# Mutations in an antibody Fv against a plant peptidylprolyl isomerase

The target is a peptidylprolyl isomerase from Mesangiospermae.

Target sequence: MGISPLMVMWLVAIHYYGRLAAKQGWRFDSTYDHKDETGEPIPFSFILGSGKVISGIESAVRSMKVGGLRRVIIPPSQGYQNTSQEPLPPNYFDRQRLFTTIFNPTRLANGEGATLGTVIFDIELVSLRHL

Starting Fv, numbered sequentially along each chain: VH: EVKLHQSGAELVNPGASVKISCKAPGYDKDPDFIEWVKQRPGHGLEWIGEIFTGDSGTNYNEKFKDKATFTADTSSNTAYMQLSSLTSDDSAVYYCAKGFFNYWGQGTTVTVSS VL: DIELTQSPSSMYASLGERVTITCKASQDIKNYLNWFQQKPGKSPKTLIYHANKLADGVPSRFSGSGSGQDYSLIISSLEFEDMGIYYCLQTDKYPLTFGGGTKLELK

This is the structural model for those sequences.
Amino acid sequence: MGISPLMVMWLVAIHYYGRLAAKQGWRFDSTYDHKDETGEPIPFSFILGSGKVISGIESAVRSMKVGGLRRVIIPPSQGYQNTSQEPLPPNYFDRQRLFTTIFNPTRLANGEGATLGTVIFDIELVSLRHL
Amino acid sequence: EVKLHQSGAELVNPGASVKISCKAPGYDKDPDFIEWVKQRPGHGLEWIGEIFTGDSGTNYNEKFKDKATFTADTSSNTAYMQLSSLTSDDSAVYYCAKGFFNYWGQGTTVTVSS
Amino acid sequence: DIELTQSPSSMYASLGERVTITCKASQDIKNYLNWFQQKPGKSPKTLIYHANKLADGVPSRFSGSGSGQDYSLIISSLEFEDMGIYYCLQTDKYPLTFGGGTKLELK
């Protein structure tokens, strides 16, 4: 059977802590630090399968239940392929340090690619909503 | 000391476009974010946006997204900013910067004739 | 957008004087604040990053302080070469925004 004529779309909301395996586990972003005006953390929302989110997070979410918490070690092939893939750190310094670290051509040429591009996400699945 | 080299001053007619270059020295070949900044007398400094030279990914200040277009040539480690539909409000000195604003170009003066 | 308000907009000071320039943000920017110096006809130069960390090669008479919304640049003993315009920049949230500048002139 080929492509389904009806594609189910899921709106996913997660909380996460994102860290590099490089830089001794430096935390580059966390949704728990993104607060609304009432001081409540804002979860990160995306459409599953949209291609906007790094594939390692999409794979992890597909195997989780709402309320679940999971640590995912994401290899470079499933991590950030470019600077437009989400989730992006909201502040300038964290975004700059993240991408200048994972896209370092000198260390990639030296065979350090697996270490540089590996990201670690602790993911809490907050909600799933059928669209 | 890392120095960014920008293209020379431009005198242009209203409605025209201009393209400013920003080149990092040959020994600094790692991809990085290039920031673009506008300076007009009486208006201080304004952040226009940034481009990552590794993948040409861009992030624009909303105020400038219909005015400025960033491109990059990864092989020459050069970033470009094109300003379109120029008006007198676009007359300014434009800077590029990198390395968390630690390294700046010398500035490019754009003068739009009245 | 986060608005940065610098005070004063301009000032005169004497050699050897302690100078304080302030930058107030419209919201908490978590010490993501840089200070720059711009001398006439020159590009800006970073003095302070992350509110209070001195950039390489910057004289120790410069320091930064503050937190939350309220930040200061301090020149402990003004020298002739310190004349110019000083800017703050917040890097907590996009778009990046600069303060309006403070022009420092010799009395």

All structures and binding effects described here come from computation rather than experiment.

## Round 1

Together, VH F100N (CDR-H3) and VL L96Y (CDR-L3) are predicted to impair binding severely. VH Phe100 lies against target Tyr92, Phe93 and Gln96, and VL Leu96 also meets Tyr92. The variant has no reliable pose, and either lost packing or crowding could be responsible.

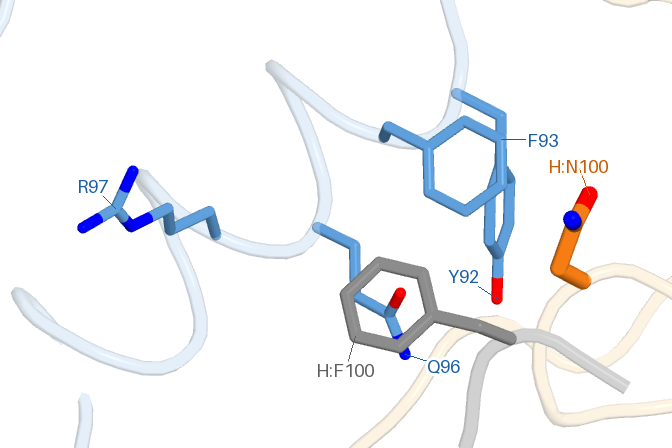
VH F100N near target Tyr92, Phe93, Gln96 and Arg97, with the old side chain gray, the new one orange and target residues blue. These views use one predicted model apiece and draw its polar contacts as dashes; some don't hold up in repeat predictions, and the text doesn't count them.

## Round 2

With VH F52G in CDR-H2, predicted binding is far weaker. The original ring rests on target Thr83, Phe99 and Phe103. Glycine yields no dependable pose, probably because it leaves this largely hydrophobic patch uncovered.

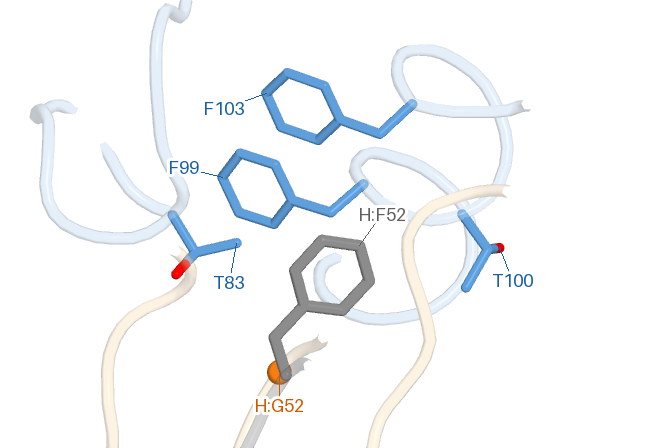
VH F52G, overlaid on the earlier pose, near target Thr83, Phe99, Thr100 and Phe103.

## Round 3

Computed binding drops sharply with VH N59D (CDR-H2) and VL L96S, and the pose becomes uncertain. VH Asn59 only grazes target Arg95, whereas VL Leu96 packs against target Tyr92. Losing leucine's nonpolar surface is a plausible cause, but the added charge may also matter.

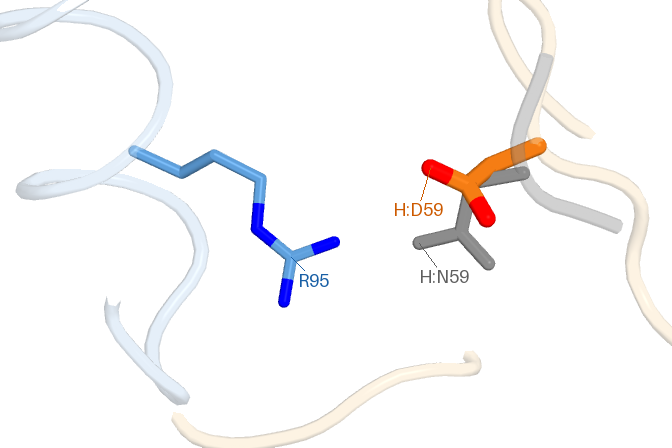
VH N59D beside target Arg95.

## Round 4

The pair VH F101Q (CDR-H3) and VL Y94D (CDR-L3) ranks far worse. Both original rings contact target Tyr92, and VL Tyr94 also reaches target Pro90 and Arg95. No credible pose remains, suggesting that polar replacements serve poorly at one or both sites.

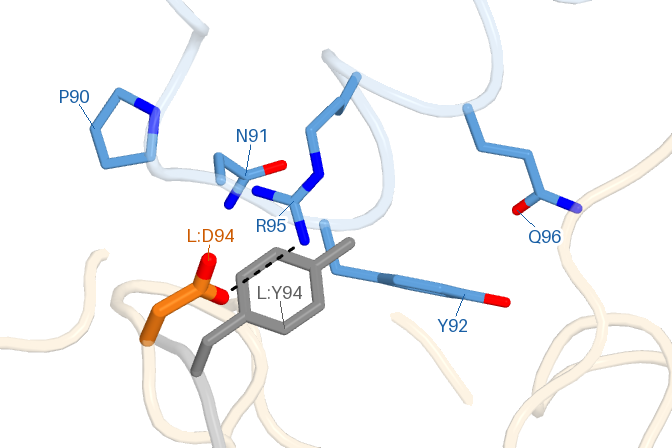
VL Y94D near target Pro90, Asn91, Tyr92, Arg95 and Gln96.

## Round 5

VL Y94W alone is predicted to impair binding greatly. Tryptophan is still aromatic, yet the model cannot place the variant with confidence. The space beside target Pro90, Tyr92 and Arg95 apparently suits the size and shape of tyrosine.

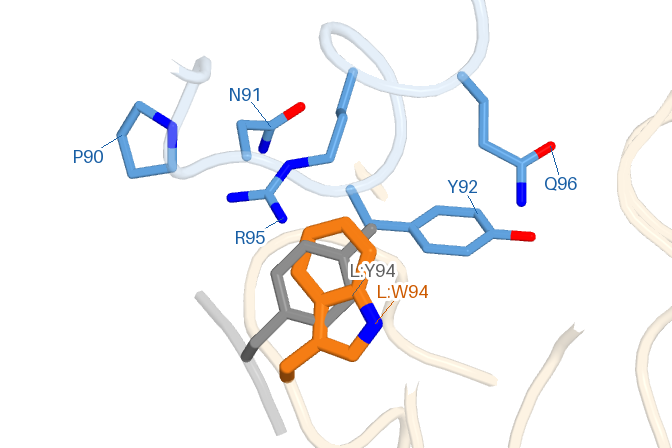
VL Y94W near target Pro90, Asn91, Tyr92, Arg95 and Gln96.

## Round 6

Predicted binding is much weaker with VL Y32F (CDR-L1) and VL D92V (CDR-L3). VL Tyr32 sits against target Asn91 and Phe93, while VL Asp92 skims target Pro90, Asn91 and Tyr92. The pair removes a hydroxyl and a charge, and without a trustworthy pose their effects cannot be separated.

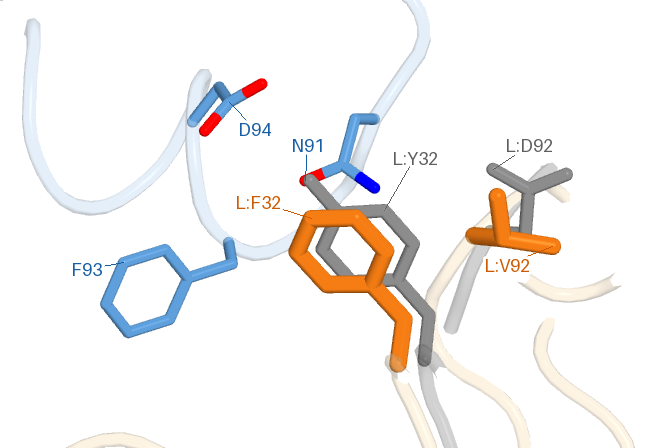
VL Y32F and D92V with target Asn91, Phe93 and Asp94.

## Round 7

VH E35H in CDR-H1 is predicted to improve binding and gives the new incumbent. Histidine retains glutamate's packing and hydrogen bonding with target Tyr92 but drops the bond to target Gln96. VH Asp32 now bonds to Gln96 and contacts target Thr100, and VH Phe33 gains packing on Tyr92.

Meanwhile, VH Phe101 loses target Tyr92 and VL Tyr94 loses target Pro90. The benefit may come from this wider rearrangement.

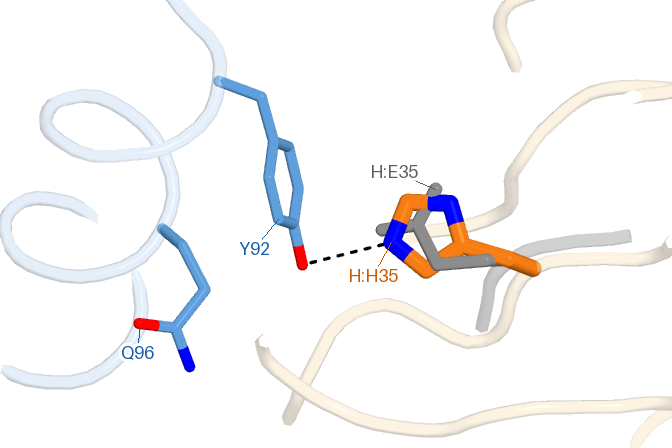
VH E35H with target Tyr92 and Gln96.

## Round 8

Computed binding falls steeply with the framework mutation VL Y49W. Tyrosine packs against target Phe93, whereas tryptophan hardly reaches it, and neighboring VL His50 loses its Phe93 contact too. The bulkier ring probably disturbs the fit around this exposed aromatic residue.

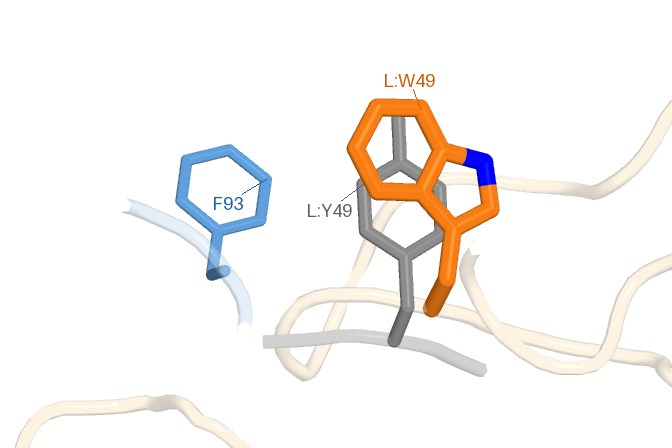
VL Y49W beside target Phe93.

## Round 9

The combination of VH G54F (CDR-H2) and VH N102S (CDR-H3) ranks worse than the incumbent. The new phenylalanine packs against target Phe103, which glycine only brushes. Neither residue at VH 102 holds a steady target contact, so the contacts do not explain the decline.

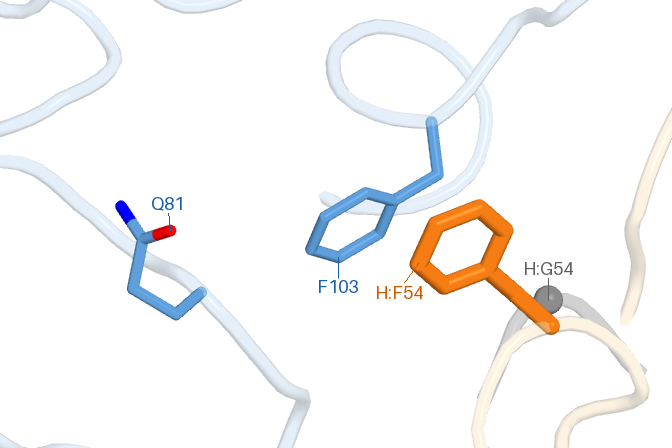
VH G54F near target Gln81 and Phe103.

## Round 10

With VH F100G and VL D92A, predicted binding is stronger, and both are carried forward. Glycine gives up the ring's packing on target Tyr92, Phe93, Gln96 and Arg97. Alanine, like aspartate, only skirts target Pro90 and Asn91. VH Asp32 also loses target Thr100, and the VH Gly99 backbone loses a hydrogen bond to target Tyr92.

These losses do not account for the gain, which might reflect relieved crowding or removal of a charge. VH Phe100 is evidently dispensable here, so its loss need not explain round 1.

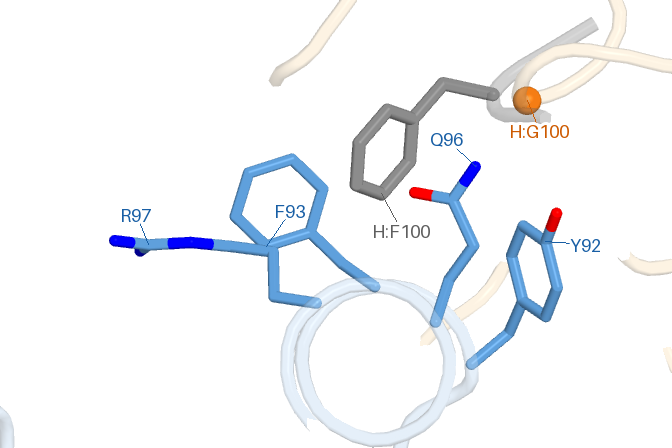
VH F100G near target Tyr92, Phe93, Gln96 and Arg97.

## Round 11

Computed binding goes up with VH P31A (CDR-H1) and VH G54F, and both join the incumbent. Alanine keeps proline's contact with target Pro105 but releases target Phe103. VH Phe54 covers Phe103 and target Leu108, while VH Phe33 loses target Phe99.

The smaller alanine may make room for the ring on this hydrophobic patch. However, both the partner mutation and the background differ from round 9, so neither mutation earns sole credit.

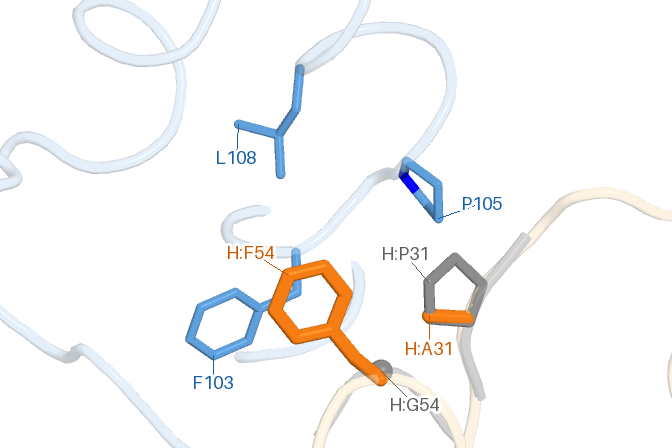
VH P31A and G54F with target Phe103, Pro105 and Leu108.

## Round 12

VH F33L (CDR-H1) with VL Y32F ranks far worse and leaves the pose unresolved. In the incumbent, VH Phe33 lies against target Tyr92 and Gln96. VL Tyr32 packs on target Asn91 and Phe93 and now hydrogen-bonds to target Asn91 and Asp94. Phenylalanine lacks the hydroxyl for such bonds, although losing the VH ring could also contribute.

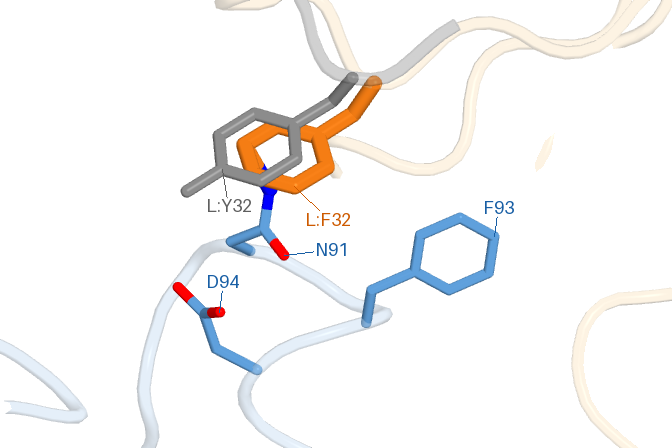
VL Y32F with target Asn91, Phe93 and Asp94.

## Round 13

The reversion VH H35E leaves predicted binding essentially unchanged, and histidine stays. Both residues pack against and hydrogen-bond to target Tyr92. VH Phe33 regains target Phe99, while VL His50 loses target Phe93. The advantage of histidine in round 7 therefore seems to depend on the surrounding residues.

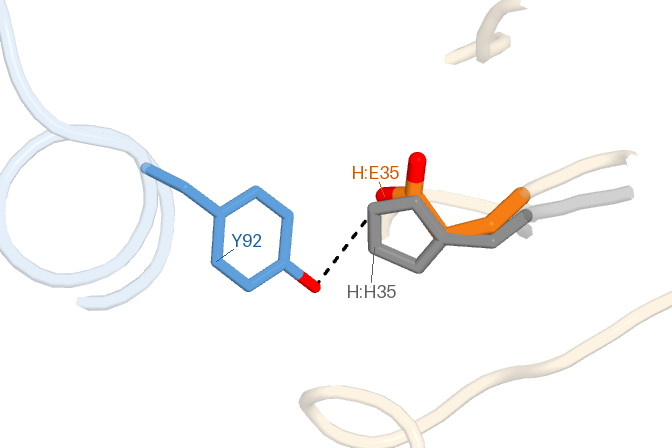
VH H35E beside target Tyr92.

## Round 14

VL Y32V is predicted to impair binding. Valine loses the hydrogen bonds to target Asn91 and Asp94 and scarcely meets target Phe93, and VL Leu96 loses target Tyr92. This single mutation supports a preference for tyrosine, probably because it offers both a ring and a hydroxyl.

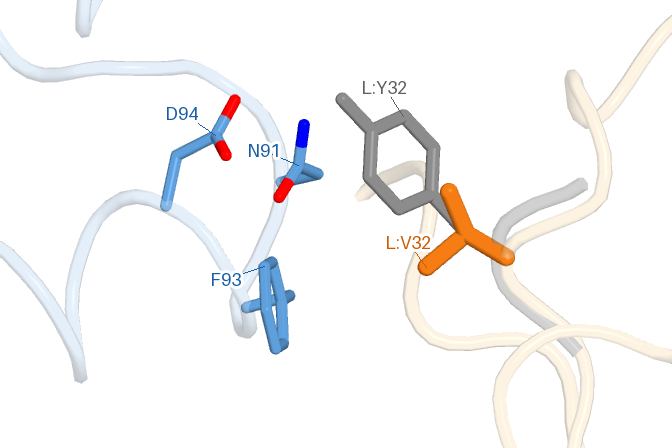
VL Y32V with target Asn91, Phe93 and Asp94.

## Round 15

Predicted binding is far weaker with VH D30G (CDR-H1) and VH G57F (CDR-H2). VH 30 makes only marginal contact with target Pro105 before and after. At VH 57, a glancing contact with target Thr83 gives way to packing on target Ser84. The contacts leave the decline unexplained, though exchanging glycines may alter the shape of either loop.

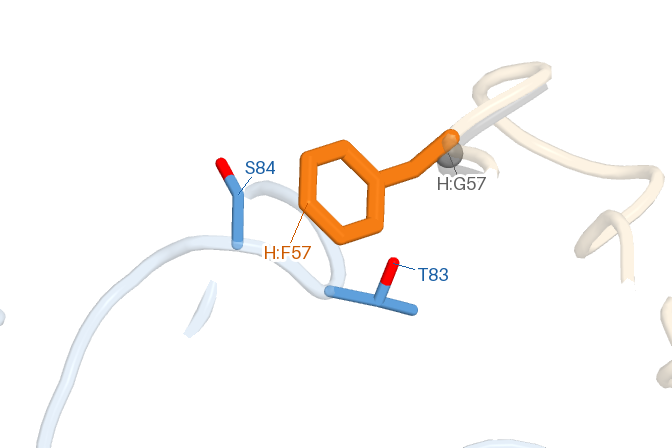
VH G57F near target Thr83 and Ser84.

## Round 16

With VH N59T, computed binding holds about level and the incumbent is kept. Threonine, like asparagine, only grazes target Arg95, consistent with a peripheral site that accepts either small, neutral polar residue.

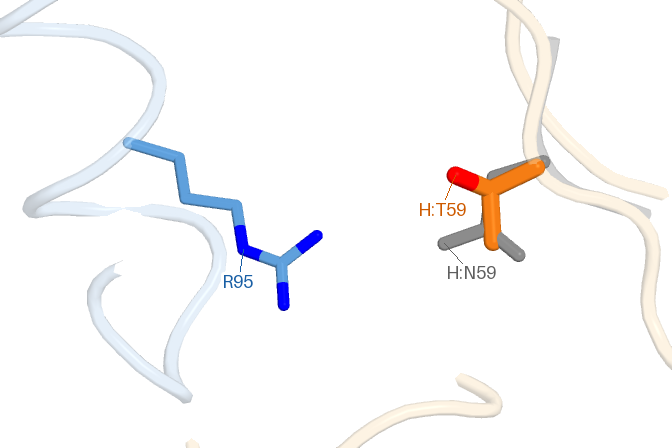
VH N59T beside target Arg95.

## Round 17

VL H50V in CDR-L2 ranks about the same and is not adopted. Valine packs against target Phe93 as histidine does, suggesting that this contact does not require a ring.

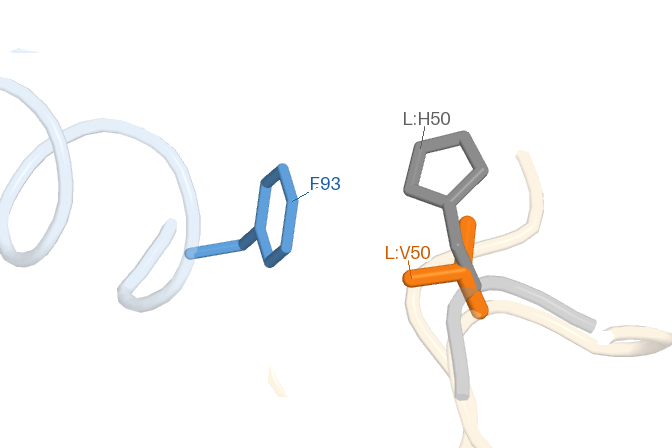
VL H50V beside target Phe93.

## Final design and target preferences

The best design is the round 11 incumbent, carrying VH P31A, E35H, G54F and F100G with VL D92A. It ranks far better than the start, and its modelled interface is confident.

Final sequence: VH: EVKLHQSGAELVNPGASVKISCKAPGYDKDADFIHWVKQRPGHGLEWIGEIFTFDSGTNYNEKFKDKATFTADTSSNTAYMQLSSLTSDDSAVYYCAKGGFNYWGQGTTVTVSS VL: DIELTQSPSSMYASLGERVTITCKASQDIKNYLNWFQQKPGKSPKTLIYHANKLADGVPSRFSGSGSGQDYSLIISSLEFEDMGIYYCLQTAKYPLTFGGGTKLELK

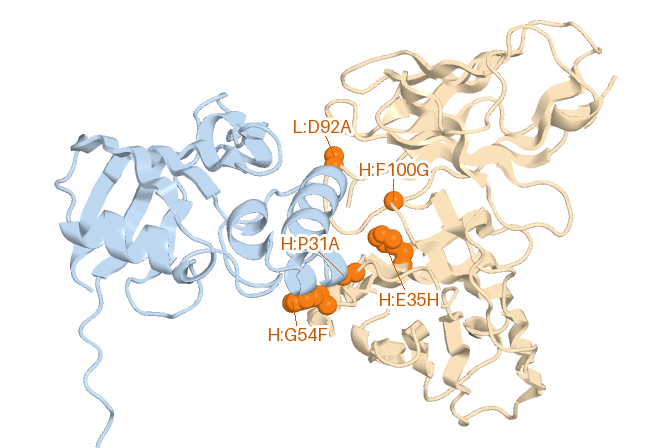
The final complex, with the target pale blue, the binder pale orange and side chains that differ from the start as orange spheres.

The predictions favor enclosing the target's helical Tyr92 with VH Phe33 and Phe101 and VL Thr91, Tyr94 and Leu96. Hydrogen bonds to it come from the VL Thr91 backbone and from VH 35, where histidine or glutamate serves. Nearby, VL 32 favors tyrosine, whose ring meets target Phe93 while its hydroxyl can bond to Asn91 and Asp94. VL 50 accepts histidine or valine against Phe93.

The target's hydrophobic patch of Phe99, Phe103 and Leu108 suits aromatic cover from VH Phe52 and, in the final setting with VH Ala31, from VH Phe54. Aspartates supply polar anchors, with VH Asp32 bonding to target Gln96 and VH Asp55 to target Thr83. At the rim, VL Lys30 bonds to the backbone of target Asp33.

The predictions argue against stripping the ring from VH 52 or VL 32, and against enlarging VL Tyr49 or Tyr94 to tryptophan. Extra bulk is not reliably helpful, and small residues at VH 100 and VL 92 are favored as a pair.